The target is a DUF3127 domain-containing protein.

Target sequence: MKVNNPRHPHKCTVYRIIGEDSFSDGKKVILYEGICRKEGSTNLGTFKTDNVIKSDYLLSLPEIVEGILAGDLIDVTDRQGTFTQCMVTDSYAGNLGTTVYFNLAKN

Starting nanobody, numbered sequentially along the chain: QVQLVESGGGLVQAGGSLRLSCAASGFTVYNNVIYWYRQAPGKEREWVAAISTRYDSTEYADSVKGRFTISRDNAKNTVYLQMNSLKPEDTAVYYCYVDRRRKYWGQGTQVTVSA

In silico complex, binder last:
Amino acid sequence: MKVNNPRHPHKCTVYRIIGEDSFSDGKKVILYEGICRKEGSTNLGTFKTDNVIKSDYLLSLPEIVEGILAGDLIDVTDRQGTFTQCMVTDSYAGNLGTTVYFNLAKN
Amino acid sequence: QVQLVESGGGLVQAGGSLRLSCAASGFTVYNNVIYWYRQAPGKEREWVAAISTRYDSTEYADSVKGRFTISRDNAKNTVYLQMNSLKPEDTAVYYCYVDRRRKYWGQGTQVTVSA
Repeated sequence: MKVNNPRHPHKCTVYRIIGEDSFSDGKKVILYEGICRKEGSTNLGTFKTDNVIKSDYLLSLPEIVEGILAGDLIDVTDRQGTFTQCMVTDSYAGNLGTTVYFNLAKN
Repeated sequence: QVQLVESGGGLVQAGGSLRLSCAASGFTVYNNVIYWYRQAPGKEREWVAAISTRYDSTEYADSVKGRFTISRDNAKNTVYLQMNSLKPEDTAVYYCYVDRRRKYWGQGTQVTVSA
């Protein structure tokens, strides 16, 4: 279930769907898989585009993962359960690791 | 400056093999997803293969699966596309691609497969 790591007590997979079109489902490419921390966030994600996107959550990764982009997906398990196909809104890779802002999937 | 340079294209008979290279500069392939695309004359550019170089997580278009292999050498900052059992319909310009908040394409390398 949960790893006993107080800094990164949760588990996640960050992935990208590639090659999706009207005739085929996409393929899943793994960008990161391992321990993380899922936290609530009130941060408004700001891109260098014309949009401001609100992010309800963030994911702290203990590794530098520079290739994560808006629109990538997250499956994450915390003590409340497993949340799938969460959508990345922004990502920042710094010297201490990576912060990934995201929202839960809404159906 | 982000730059991608493809090489290794050429003329080959059907059933033959080629190995394409994509040399990257201005960023490290290790932390990125690198793609191969191709474009045949008169057709739209189509995705061929992708690699997340951190985990060697690879995926292929159905038309090339089992014949093409994408791989990497992080020390050389280079991604490869090994193309086996080539068919005339594989004839195209092959492009290396990365999305790093901007879309970067190489100039392409021509692959021609004769019957």

All structures and binding outcomes here came from computational prediction, not from measurement.

Introducing glutamine in place of Tyr35 and lysine in place of Arg101 into the binder increased its predicted affinity. Gln35, in CDR1, still rested against the target's Ile18 but lacked the tyrosine's hydrogen bond to Arg16. Lys101, in CDR3, kept the salt bridge to the target's Asp90 while losing a bond to the Ser91 backbone. New contacts from the binder's Asn31 and Val33 may have compensated. Both substitutions were carried forward.

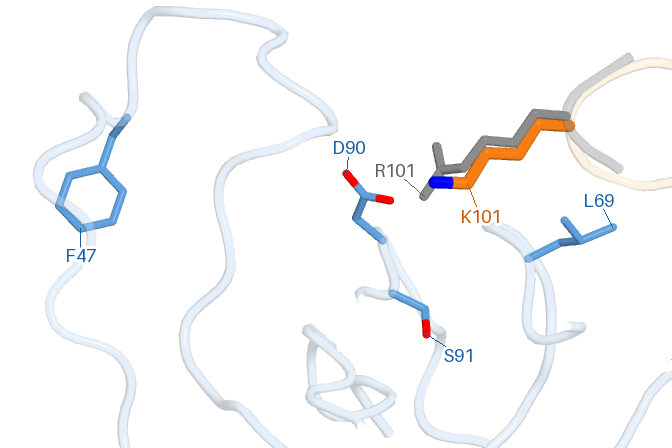
Lysine (orange) in place of Arg101 (gray), with the target's Phe47, Leu69, Asp90 and Ser91 in blue. Each close-up shows one of several predicted models, with close polar atoms joined by dashes; only those that persist from model to model count as bonds in the text.

With tryptophan in place of Arg100 in CDR3, modelled binding was worse. Arginine had only grazed the target's Leu69, and tryptophan only grazed Glu66, so the contacts offered little explanation. The substitution was dropped.

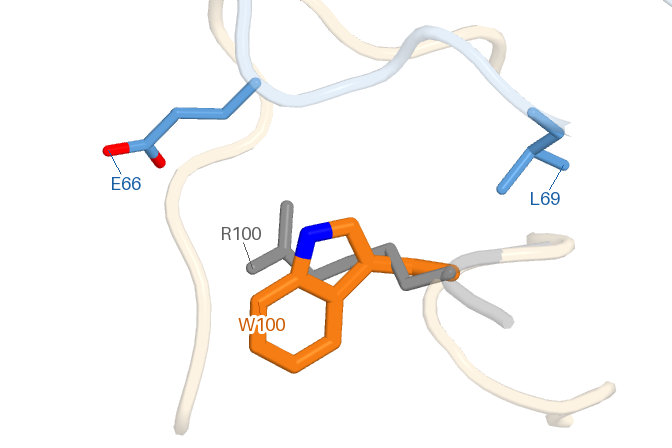
Tryptophan in place of Arg100, with the target's Glu66 and Leu69.

Valine in place of Ser52 left the binder's predicted hold tighter than that of the best design so far. This CDR2 position gave up a hydrogen bond to the target's Ile30 backbone but stayed against Val29. A nonpolar partner may suit that valine better, although the contacts themselves showed only losses, including some in CDR1. Val52 was kept.

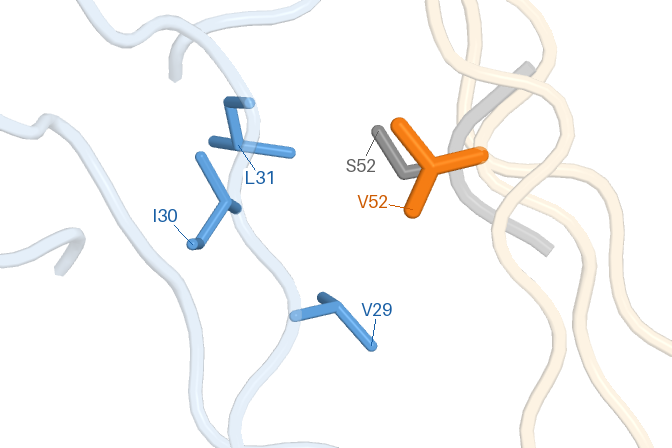
Valine in place of Ser52, with the target's Val29, Ile30 and Leu31.

Isoleucine in place of Asn31 in CDR1, with tyrosine in place of Arg100 in CDR3, strengthened computed binding. Ile31 lost the asparagine's contact with the target's Glu66, and Tyr100 merely brushed Leu69. The benefit was probably indirect: the binder's Tyr30 now lay against Glu66, and its Asn32 hydrogen-bonded to Arg16 and the Glu66 backbone. The pair was carried forward.

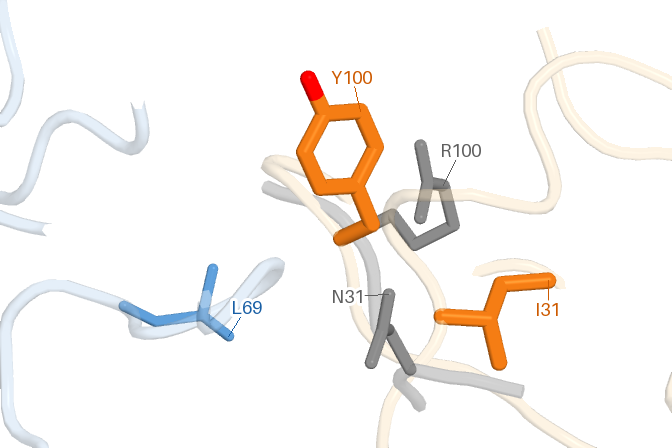
Isoleucine and tyrosine in place of Asn31 and Arg100, with the target's Leu69 and the old binder overlaid on the new pose.

Introducing histidine in place of Asn32 sharply decreased predicted affinity. The small amide had hydrogen-bonded to the target's Arg16 and to the backbone of Glu66 and Gly67. Histidine held on to Glu66 alone, suggesting that its ring could not match that geometry. Asn32 stayed.

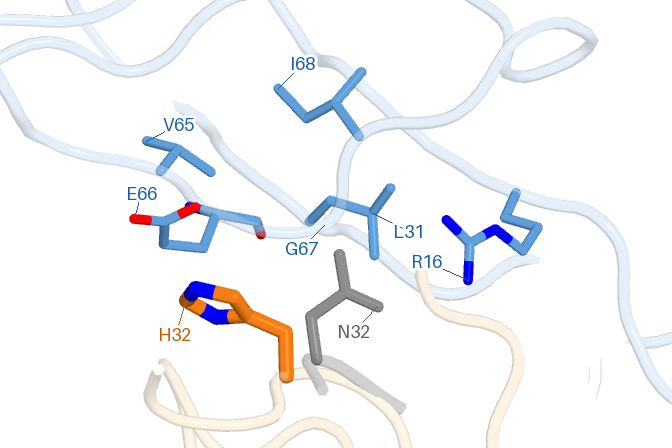
Histidine in place of Asn32, with the target's Arg16, Glu66 and Gly67.

With threonine in place of Tyr55 in CDR2, modelled binding was worse. Tyrosine had lain against the target's Ile30 and Tyr32 and hydrogen-bonded to the Glu33 backbone. Threonine, probably too short to reach, made no lasting contact, and the binder's neighbouring Arg54 switched backbone partners from Ile64 to Leu31. Tyr55 was retained.

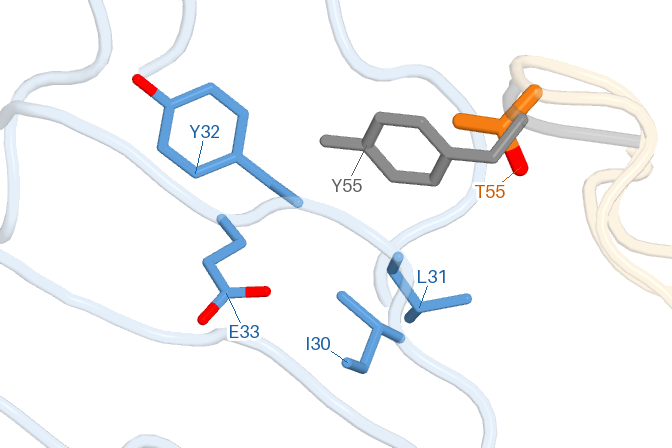
Threonine in place of Tyr55, with the target's Ile30, Leu31, Tyr32 and Glu33.

Histidine in place of Asn32, together with lysine in place of Gln35, left the predicted hold far looser, and the pair was discarded. The variant could not be placed reliably on the target, so its contacts were unknown. His32 had already been costly alone, and lysine may have added an unwelcome positive charge near the target's Ile18 and Arg16.

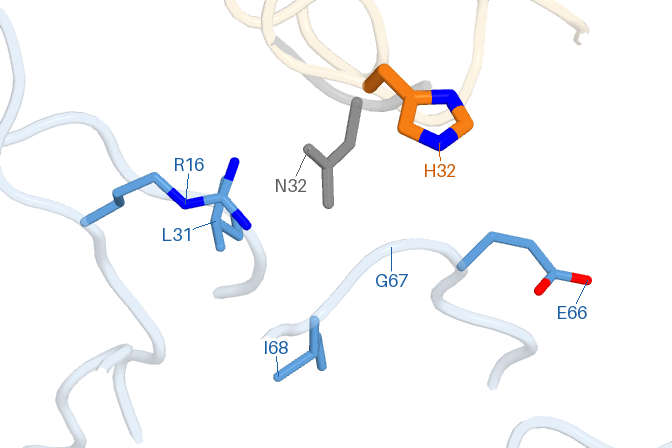
Histidine in place of Asn32, overlaid on the earlier pose, with the target's Arg16, Glu66 and Gly67.

Isoleucine in place of Val29 and arginine in place of Tyr30, both in the binder's CDR1, greatly weakened computed binding. Both old residues had touched the target's Glu66, Val29 only lightly, and neither replacement made steady contact. The binder's Ile31 met Glu66 instead, while Asn32 lost its backbone bonds, suggesting a displaced loop. Neither substitution was kept.

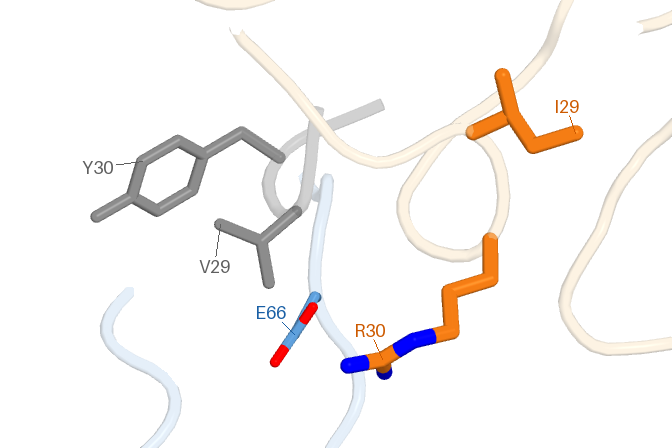
Isoleucine and arginine in place of Val29 and Tyr30, with the target's Glu66 and the old binder overlaid on the new pose.

Restoring tyrosine in place of Gln35 and arginine in place of Tyr100 left predicted affinity about the same. Tyr35 regained its hydrogen bond to the target's Arg16, Arg100 formed a salt bridge with Glu66, and Lys101 engaged Asp90 and Ser91. However, the binder's Asn32 lost its bonds to Arg16 and Gly67, so gains and losses may have cancelled. The best design so far stood.

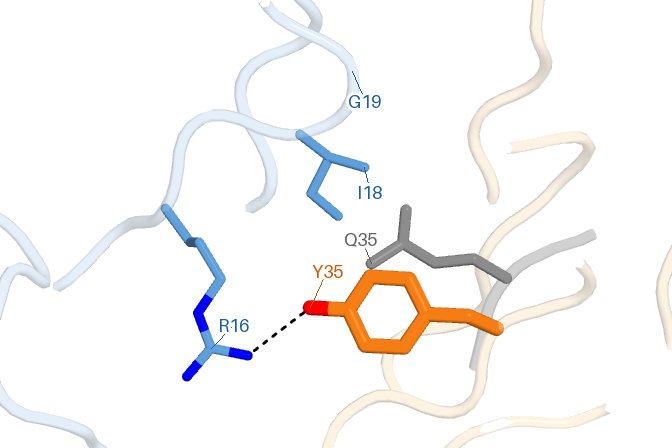
Tyrosine in place of Gln35, with the target's Arg16, Ile18 and Gly19.

With leucine in place of Val52 and threonine in place of Glu59, both in CDR2, modelled binding was much worse, and no dependable pose emerged. The original residues had rested on the target's Val29 and Lys27, respectively. Crowding by leucine or the loss of negative charge beside Lys27 could have been responsible. Both substitutions were dropped.

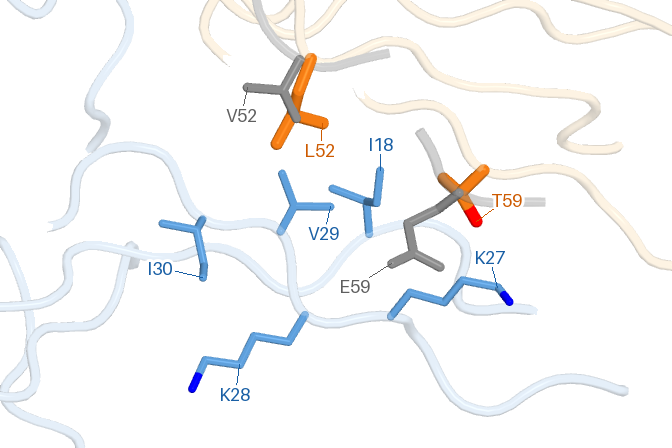
Leucine and threonine in place of Val52 and Glu59, with the target's Lys27, Val29 and Ile30.

Glutamine in place of Tyr55, with methionine in place of Asp99 in CDR3, left the predicted hold far looser. The binder shifted: Gln55 left the tyrosine's site and only skimmed the target's Arg16 and Gly67, while position 99 moved from Leu69 to Gly71. New bonds to the target's Gly19 and Glu20 backbone apparently could not offset this and the lost Tyr30 and Asn32 contacts of CDR1. The pair was set aside.

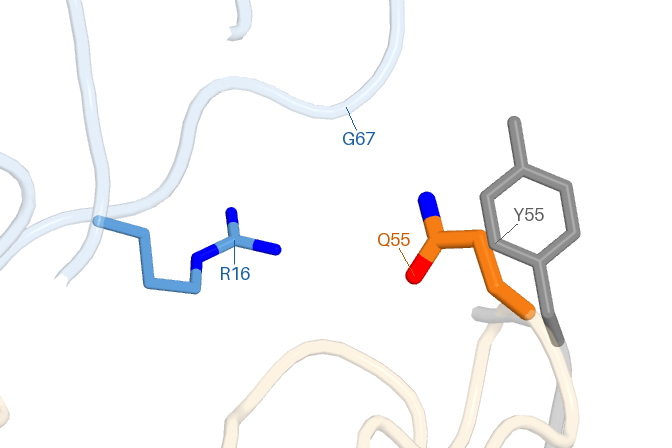
Glutamine in place of Tyr55, with the target's Arg16 and Gly67 and the old binder overlaid on the new pose.

Lysine in place of Arg54 and leucine in place of Glu59, both in CDR2, greatly weakened computed binding and were not kept. Lysine preserved the salt bridge to the target's Glu63 but not the bond to the Ile64 backbone, which arginine's broader, branched tip may make more easily. Leu59 touched the target's Lys27 and Val29, but the binder's Asp62 lost its salt bridge to Lys27.

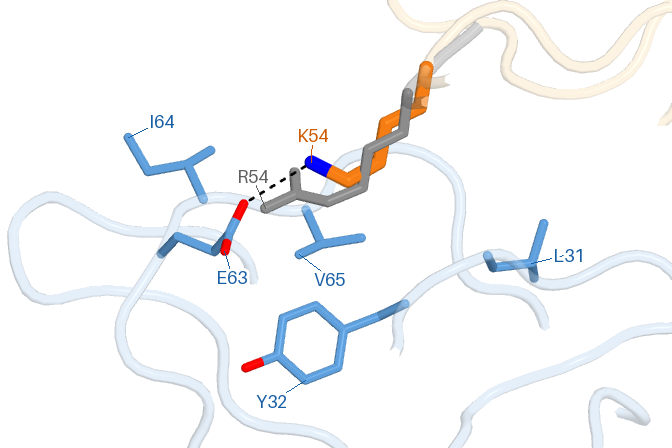
Lysine in place of Arg54, with the target's Glu63, Ile64 and Val65.

Introducing glutamate in place of Val33 in CDR1 sharply decreased predicted affinity and left the pose uncertain. Valine had sat in light contact with the target's Arg16, Ile18, Val29 and Leu31. Burying a longer, charged side chain in this mostly hydrophobic patch was probably costly, despite the nearby arginine. Val33 stayed.

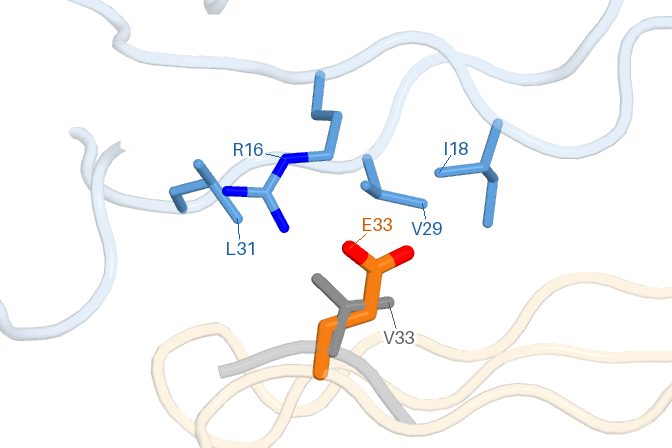
Glutamate in place of Val33, overlaid on the earlier pose, with the target's Arg16, Ile18, Val29 and Leu31.

With serine in place of Arg54 and alanine in place of Glu59, modelled binding was much worse. Serine lost the links to the target's Glu63 and Ile64, and alanine still touched Lys27 but offered it no opposite charge. The binder's Asn32 and Tyr55 also lost hydrogen bonds, suggesting that the disruption spread. Neither substitution was kept.

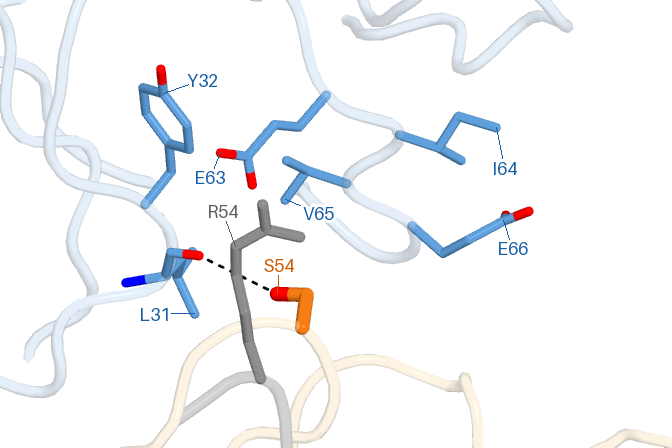
Serine in place of Arg54, with the target's Leu31, Glu63, Ile64 and Val65.

Aspartate in place of Asn32, with threonine in place of Tyr55, left the predicted hold far looser, and both were discarded. Asp32 formed a salt bridge with the target's Arg16 but lost the Glu66 and Gly67 backbone bonds, perhaps because a carboxylate cannot donate hydrogen bonds. Thr55 only grazed the target's Ile30. The drop exceeded that with Thr55 alone, implicating aspartate too.

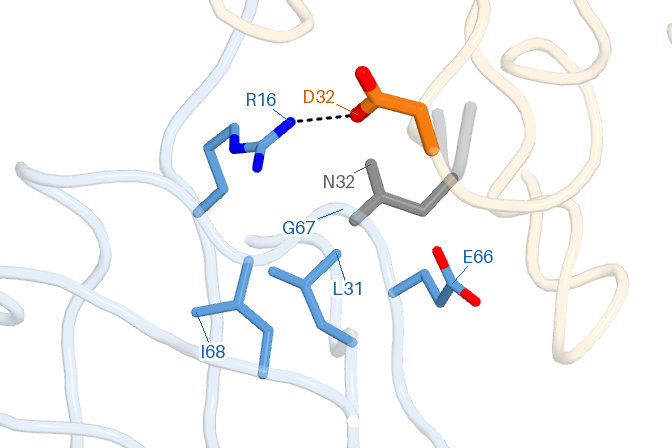
Aspartate in place of Asn32, with the target's Arg16, Glu66 and Gly67.

Lysine in place of Arg54 in CDR2, with leucine in place of Tyr100 in CDR3, weakened computed binding. Lysine paired with the target's Glu63 and touched Tyr32 but again missed the Ile64 backbone, while Leu100 lost the light contact with Leu69. The binder's Asn32 also let go of Arg16 and Gly67, which may have contributed. The pair was dropped.

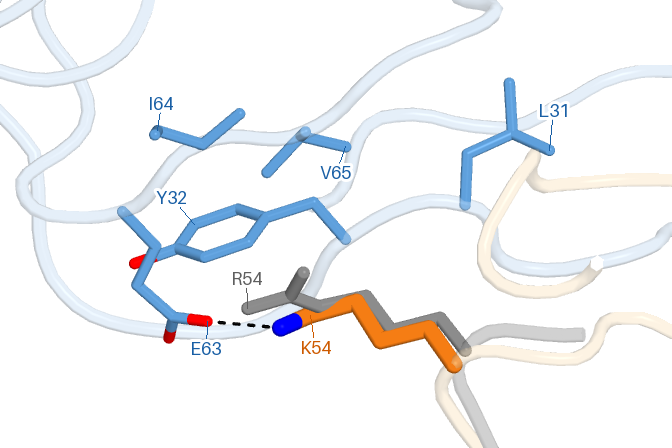
Lysine in place of Arg54, with the target's Tyr32, Glu63 and Ile64.

Introducing asparagine in place of Glu59 decreased predicted affinity, and glutamate stayed. Both residues lay against the target's Lys27, so the contacts alone did not explain the result. Lost charge attraction was a plausible cause, since every variant with a neutral residue here fared worse.

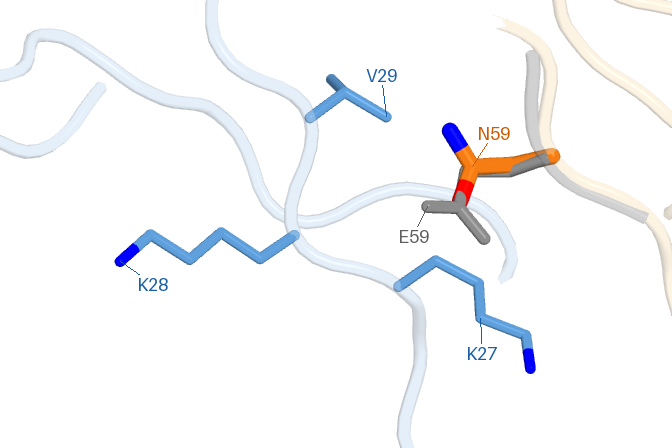
Asparagine in place of Glu59, with the target's Lys27, Lys28 and Val29.

The best design overall came from the fourth step and carried Ile31, Gln35, Val52, Tyr100 and Lys101. It had a confidently modelled interface and was predicted to bind far better than the starting nanobody.

Final sequence: QVQLVESGGGLVQAGGSLRLSCAASGFTVYINVIQWYRQAPGKEREWVAAIVTRYDSTEYADSVKGRFTISRDNAKNTVYLQMNSLKPEDTAVYYCYVDYKRKYWGQGTQVTVSA

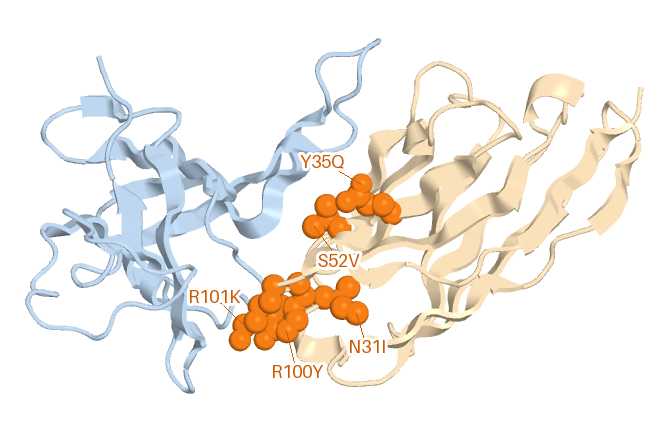
The final complex, with the target pale blue, the binder pale orange and the substituted side chains as orange spheres.

The predictions favored a binder with asparagine at 32, bridging the target's Arg16 and the Glu66–Gly67 backbone, and tyrosine at 55, covering Ile30 and Tyr32 and bonding to the Glu33 backbone. Compact, nonpolar valines at 33 and 52 suited the patch around the target's Val29, and acidic residues at 59 and 62 complemented Lys27. Arginine at 54, reaching Glu63 and Ile64, and tyrosine at 30, against Glu66, also appeared preferred, though they were only changed in pairs. The binder's Gln35 and Trp47 on Ile18, and Asp99 on Leu69, completed the interface, with positions 35 and 100 allowing some variation.

The predictions argued against histidine or aspartate at 32, a shorter side chain at 55, glutamate at 33, a neutral residue at 59 and tryptophan at 100. They also disfavored substitutions that gained a contact at the cost of Asn32's hydrogen bonds.